Engineer: Which surface of the target does this binder cover?

Analyst: The target is a FeoA domain protein from Planctomycetota, and the site is an exposed strand edge flanked by loops and helices. The 94-residue minibinder pairs a strand with that edge and rests its third helix alongside. All structures and outcomes here are computed, and none is measured.

Engineer: The target sequence is MSLIENMNARDAENPSAQPTARGPDVPLSGVAPGQEVILTSISGGRQLQHRLTEMGLVRGSRFRVIANAHRGPFIVSVKDTRLALGRGVVHKILVREFPE

The starting binder is SEVELLKKALAFLEQLKKWAKKTLKIKDEILNRIFKTALKSLLKAIKGGGSADELEEILDNAVLEIIKNYEEQNGGDDDYVYQYYPWRKFFEKQ

Here is the predicted structure of the unmutated complex.
């Protein structure tokens, strides 16, 4: 079952009239501190996706990179919290820079 | 007040030290070095009229350094996710 909007909007939408940006999804690992991003995908297993979801990281989430140490952990700001992410996790996250 | 901000920042560091020692098994000599650096930075910021945002950055850097040491002590284990509150929010949530 799809949402009402899904049933008709998909057929009627023109690619050139796309309301959301179609910019490239990029690895979170390359995003500079201070940059705000939108999460587009998580390629890890169910356990990782579940943990990130509980911490506020789902598709469409907006968050900001606080620290991107060259070979160390990432720190991001999600709502009222910080997440310290290991590089193994960061490489499994794609984002889109805001604005595209 | 600046004194109250500093007291809360120091309390956060004490909790962070306990957590790092108990949970991450970081050696005291490493923790003492990281906290000495953080304390120096906190005192410099307060002396210079530093904002609460500036103190927050100093404390976030201390967390970063602790986790970097955890990785080094654990063969480069980088599959972790740790959630924490910045120091101002930490005390609001208690």

What holds them together?

Analyst: Binder Y80, Y82 and Y84 make backbone hydrogen bonds with target G86, A84 and R82, respectively. Binder V81 sits among target L52, M55, L85 and V89. The binder's helix covers target P73, and its E56 and D60 form salt bridges with target R82. Each candidate is compared with the incumbent, the best design so far.

Engineer: What's the likely effect of I67V/E71Q/Q83A?

Analyst: Likely a large loss in binding. Binder V67 still meets target P73, and position 71 remains marginal. On the binder's strand, Q83 lies against target M55, T81 and L83, whereas alanine reaches only M55. That lost coverage may matter, though the mutations aren't tested separately.

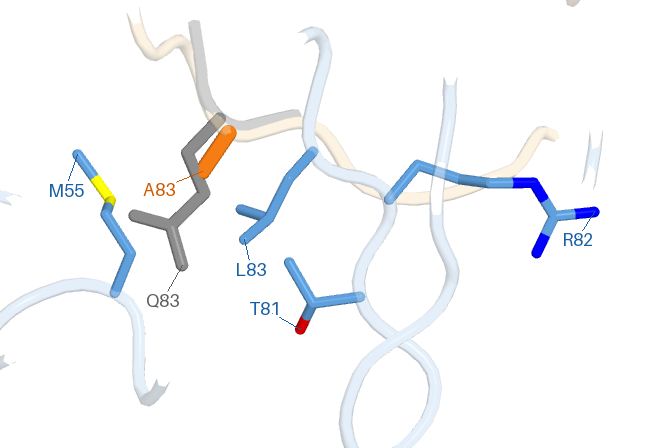
Q83A beside target M55, T81, R82 and L83, with the old side chain gray, the new one orange and target residues blue. Dashes in these pictures mark polar contacts in a single prediction; the text counts only contacts that most of the models share.

Engineer: Is I67Y/Y82F/Y84D harmful or helpful?

Analyst: Harmful, the prediction suggests. The strand's backbone bonds survive and binder Y67 adds target A84, but binder E56 and D60 lose their salt bridges to target R82, and binder L64 leaves target P73. The new aspartate may disturb the charge pairing around that arginine.

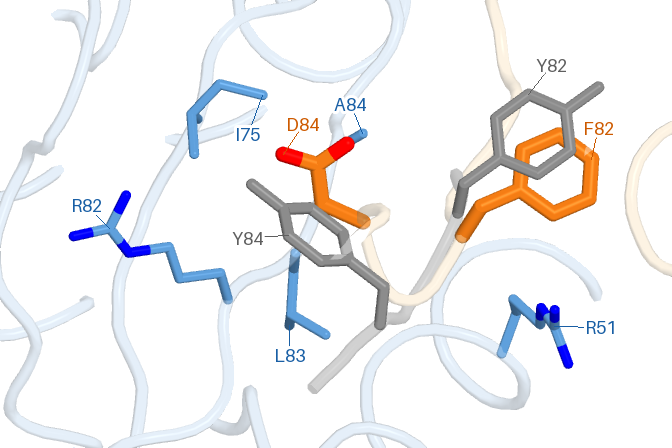
Y84D and Y82F near target I75, R82, L83 and A84.

Engineer: Does L64K/I67M/Y80F/Y82N make a better binder than the incumbent?

Analyst: No, it's predicted to be a far poorer one. Binder position 64 shifts from target P73 to I75, and binder F80 also loses P73. Although binder M67 gains target A84, binder D78 lets go of target G86 and R87. Thinner nonpolar cover over the proline could contribute.

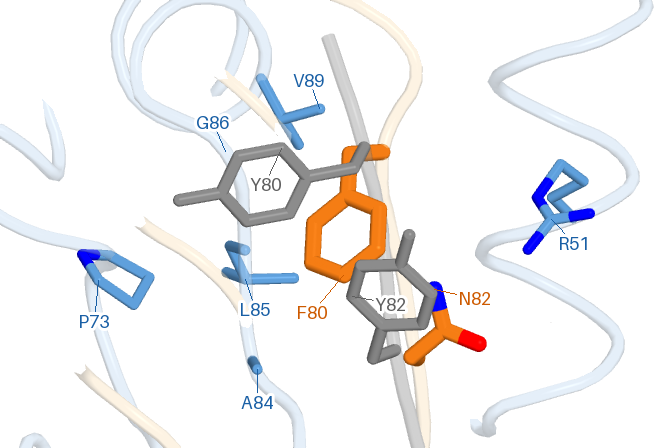
Y80F and Y82N with target P73, A84, L85 and G86.

Engineer: True or false: compared with the incumbent, E56Y/D78Y/Y82I changes binding very little.

Analyst: False; predicted binding deteriorates. Tyrosine at binder 56 gives up the salt bridge to target R82. Binder D78 fits against the target's G86 to G88 turn, where tyrosine keeps only a backbone bond to G88. New contacts with target A84 and D80 apparently don't compensate.

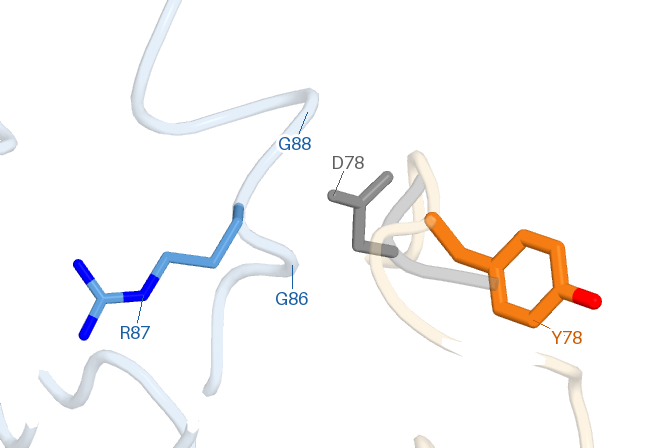
D78Y beside target G86, R87 and G88.

Engineer: What should I expect from V81G/Y84F/Y85L/P86G?

Analyst: Likely weaker binding. Glycine has no side chain to fill binder V81's hydrophobic pocket, and binder L85 and G86 only graze the target strand. Binder F84 gains target I75 and A84, but the emptied pocket and a more flexible backbone plausibly outweigh that.

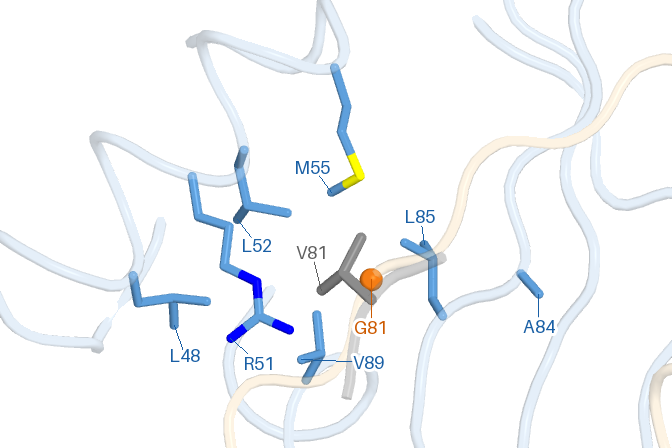
V81G amid target L52, M55, L85 and V89.

Engineer: Does K68M/E71Y/Q83F hurt or help?

Analyst: It hurts badly in the prediction, which finds no reliable placement for the binder. In the incumbent, binder K68 rests on target P73, with binder E71 nearby and binder Q83 against the target strand. The aromatic rings might crowd these spots, but there are no trustworthy new contacts to check.

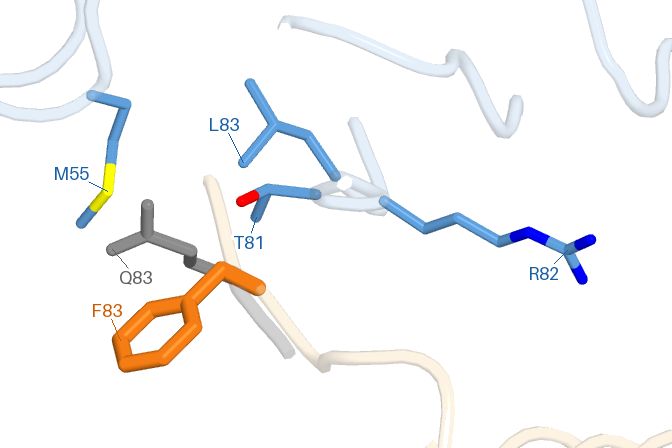
Q83F with target M55, T81, R82 and L83.

Engineer: Is the E71R/D78V/Y84T version the better binder?

Analyst: No, it's predicted to be much poorer, and its position on the target is uncertain. Valine lacks binder D78's carboxylate, which can accept a hydrogen bond from the target's G88 backbone. Threonine offers target R82 less surface than tyrosine, and the new arginine might repel target R71. Any of these could contribute.

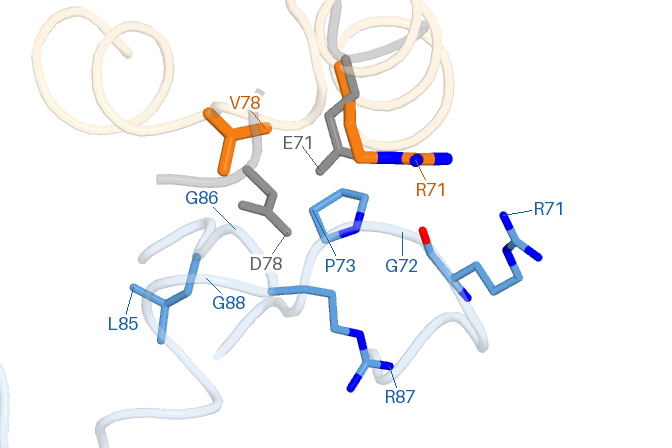
D78V and E71R, laid onto the earlier design's pose, near target R71, P73, G86, R87 and G88.

Engineer: True or false: L64M/E71D/Q83F/Y84F leaves binding about the same.

Analyst: False; predicted binding falls sharply, with no dependable binding arrangement. The mutations alter both the binder helix over target P73 and the strand beside target R82 and L83. Q83F recurs from another candidate that couldn't be placed, which makes it a suspect, though both also change binder E71.

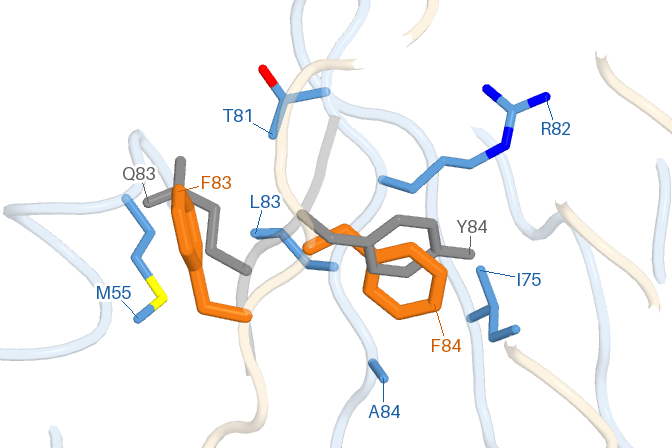
Y84F and Q83F near target M55, I75, T81, R82 and L83.

Engineer: What's the likely effect of E71N/Y82I/Y84F?

Analyst: Likely a loss in binding. Binder 71 loses its faint touch on the target loops, but binder I82 keeps the backbone pairing, and binder F84 adds packing on target I75 and A84 and a backbone bond to target T81. These contacts don't explain the decline.

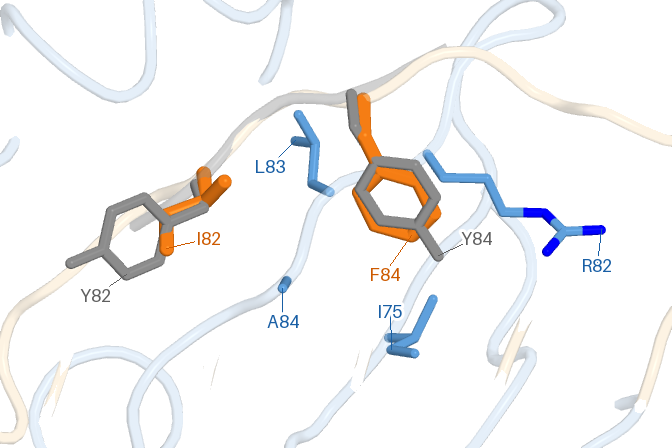
Y84F and Y82I beside target I75, R82, L83 and A84.

Engineer: Is Y80T/P86K/K93R harmful or helpful?

Analyst: Very harmful, the model suggests. Binder Y80 spreads across target P73, L85 and G86, while threonine retains only the backbone bond to G86. Lysine at binder 86 loses the proline's packing on target T81 and R82, and binder R93 has no lasting contact. Both ends of the binder strand seem to lose support.

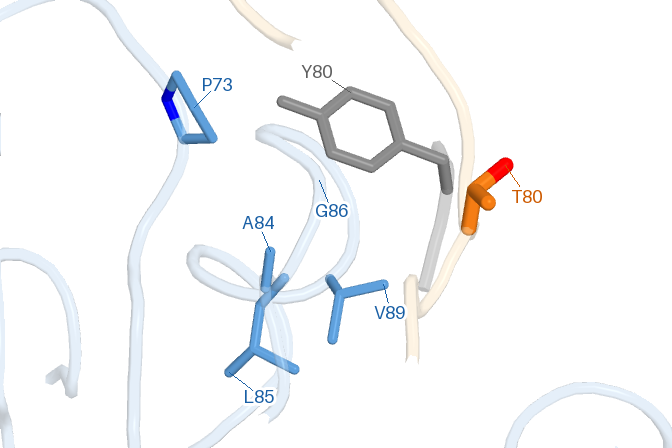
Y80T with target P73, A84, L85 and G86.

Engineer: Would L64E/E71L/D79V bind better than the incumbent?

Analyst: No, it's expected to bind far worse, and the model can't settle on a complex. Glutamate puts a charge where binder L64 meets the nonpolar ring of target P73. Binder E71 and D79 only brush the target, though losing their charges might also matter.

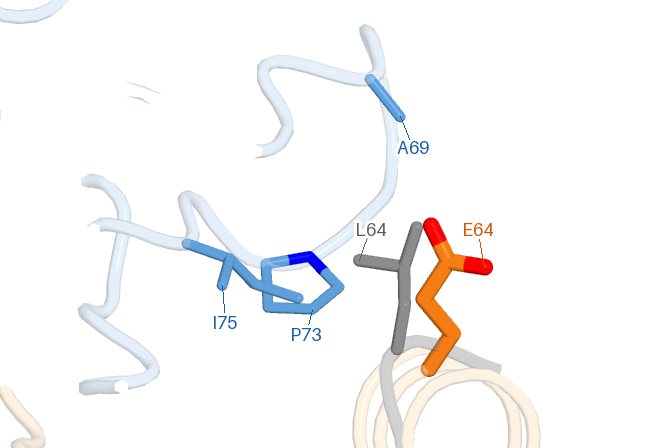
L64E near target A69, P73 and I75.

Engineer: True or false: E56N/K68L/D79I/P86I makes little difference to binding.

Analyst: False; computed binding deteriorates greatly, leaving the docking in doubt. Asparagine cannot keep binder E56's salt bridge to target R82. The other mutations put greasy side chains near target P73, V89 and T81, but their separate effects can't be read.

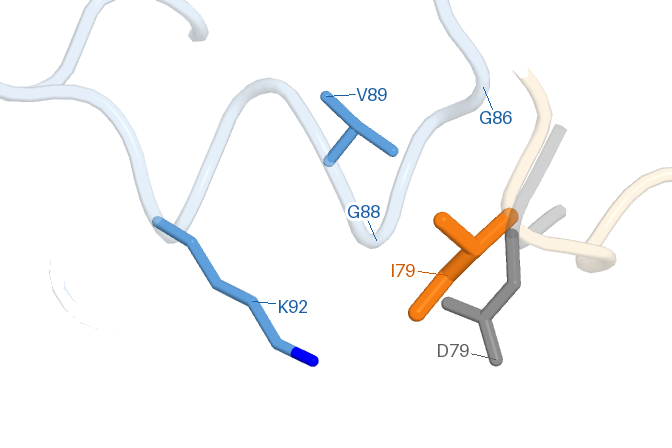
D79I beside target G86, G88, V89 and K92.

Engineer: What is E56Y/D60F/Y80F likely to do?

Analyst: Likely weaken binding a great deal; no convincing complex emerges. Both binder acids that pair with target R82 become aromatic, so losing that charge match is a reasonable explanation. Binder Y80 also loses its hydroxyl near the target loops.

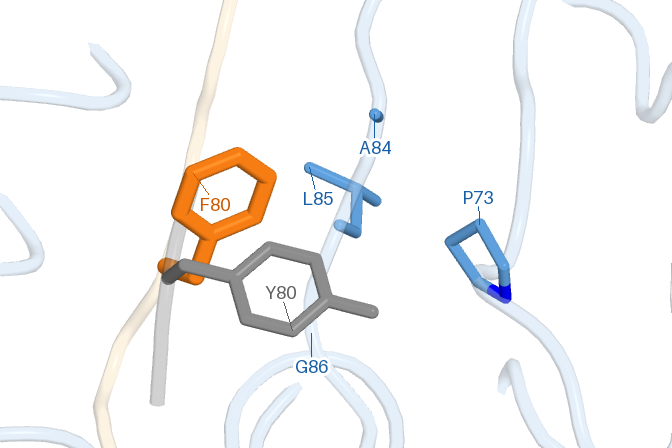
Y80F with target P73, A84, L85 and G86.

Engineer: Is L64V/Y82F/P86S/K89Q harmful or helpful?

Analyst: Helpful, by the prediction, so this candidate becomes the incumbent. Binder V64 still meets target P73, and binder F82 keeps the backbone pairing. Binder S86 adds a hydrogen bond to the backbone of target D80, while binder K68 and Y80 gain target G72 and A84, respectively. The gain comes despite losing binder K89's salt bridge to target D80 and some of binder D78's contacts. Smaller side chains may let the binder seat better, but no mutation earns the credit alone.

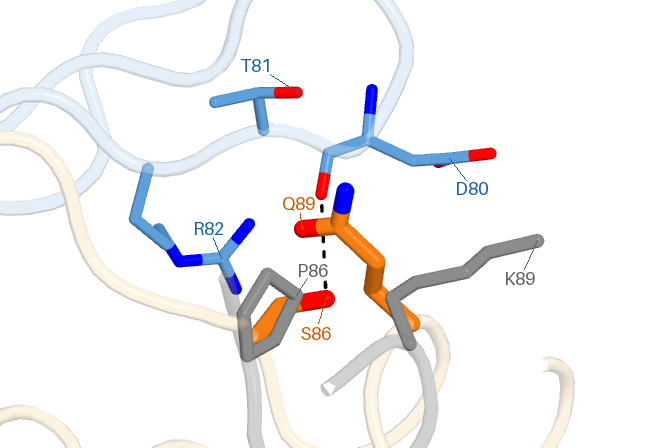
P86S and K89Q beside target D80, T81 and R82.

Engineer: On that background, does D60L/K68S/F82W/Q83Y give a better binder?

Analyst: No, the model makes it a poorer one. Binder Y83 packs against target M55 and bonds to its backbone. However, binder L60 trades the salt bridge to target R82 for contact with target I66, binder S68 only skims target G72, and binder S86 loses its hydrogen bond. Those losses may outweigh the gain.

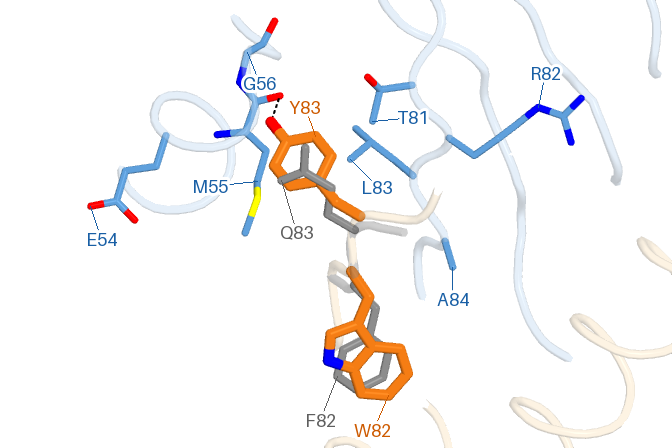
Q83Y and F82W near target M55, T81, R82, L83 and A84.

Engineer: True or false: compared with the incumbent, S41K/I67V/V81I changes binding very little.

Analyst: False; predicted binding improves, and these mutations are carried forward too. Binder I81 keeps target L52, M55, L85 and V89 and also reaches R51, suggesting that its extra carbon fills the pocket better. Binder D78 regains its hold on target R87 and G88. Binder V67 stays on target P73 and binder K41 makes no lasting contact, so V81I is the plausible cause, though it isn't isolated.

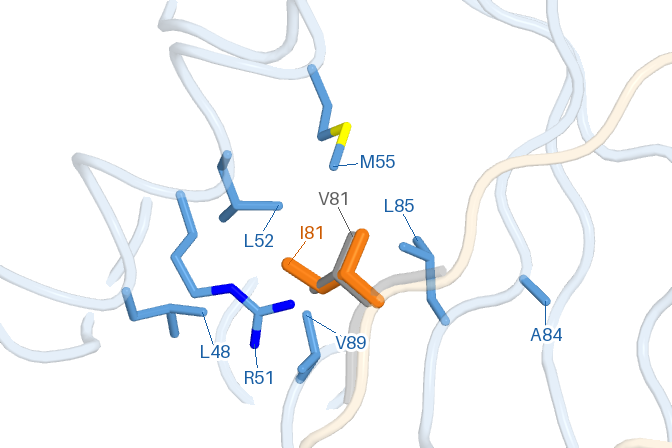
V81I amid target R51, L52, M55, L85 and V89.

Engineer: What's the likely effect of V64A/E71L/D78W/Q83L?

Analyst: Likely a large loss in binding, with no credible placement. Alanine shortens binder V64, which now touches target P73 and I75. Tryptophan puts a bulky ring where binder D78 fits the target turn, and binder E71 and Q83 lose their polar groups. The cause can't be narrowed further.

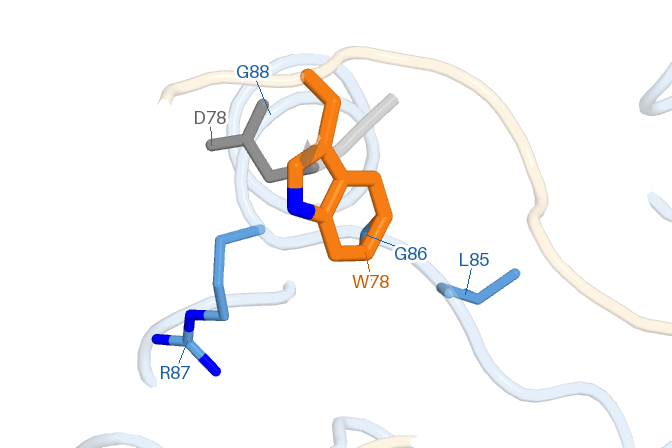
D78W beside target L85, G86, R87 and G88.

Engineer: Is D60E/K68E/F82I/Q83M harmful or helpful?

Analyst: Harmful, according to the model. Binder E60 keeps the salt bridge to target R82 but loses target I66, and binder V64 leaves target I75. Binder E68 and I82 keep their predecessors' contacts, and binder M83 adds target M55. The helix may sit less snugly, though these small shifts don't clearly explain the result.

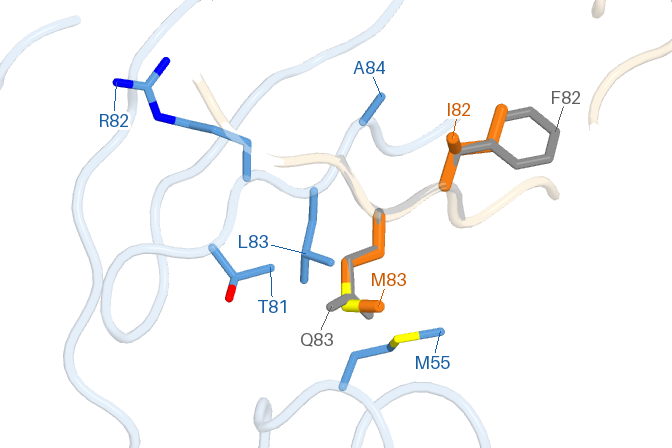
Q83M and F82I with target M55, T81, R82, L83 and A84.

Engineer: Which design comes out best overall?

Analyst: The one carrying S41K/L64V/I67V/V81I/Y82F/P86S/K89Q. It is predicted to bind better than the start, with a confidently modelled interface.

Its sequence is SEVELLKKALAFLEQLKKWAKKTLKIKDEILNRIFKTALKKLLKAIKGGGSADELEEILDNAVVEIVKNYEEQNGGDDDYIFQYYSWRQFFEKQ

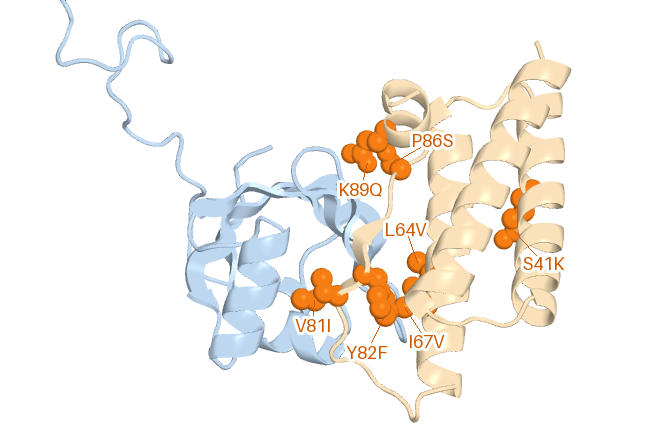
The whole final complex, with the target pale blue, the binder pale orange and side chains that differ from the start as orange spheres.

Engineer: What does this target want from a binder?

Analyst: The predictions favor a strand paired with target R82, A84 and G86, and a branched hydrophobic side chain at binder 81 in the pocket of target L52, M55, L85 and V89. The best design has isoleucine there, flanked by aromatics at binder 80, 82 and 84. Also favored are acids at binder 56 and 60 for target R82, aspartate at binder 78 for the target's G88 turn, and compact nonpolar residues at binder 64 and 67 over target P73. Serine and glutamine at binder 86 and 89 are accommodated, so the salt bridge to target D80 appears dispensable.

The predictions disfavor emptying the pocket, shrinking binder Y80, putting charge at binder 64 or removing the acids. Every candidate replacing binder E71 or Q83 also fares worse, so both seem worth keeping. Since mutations always come in groups, each of these preferences is an inference.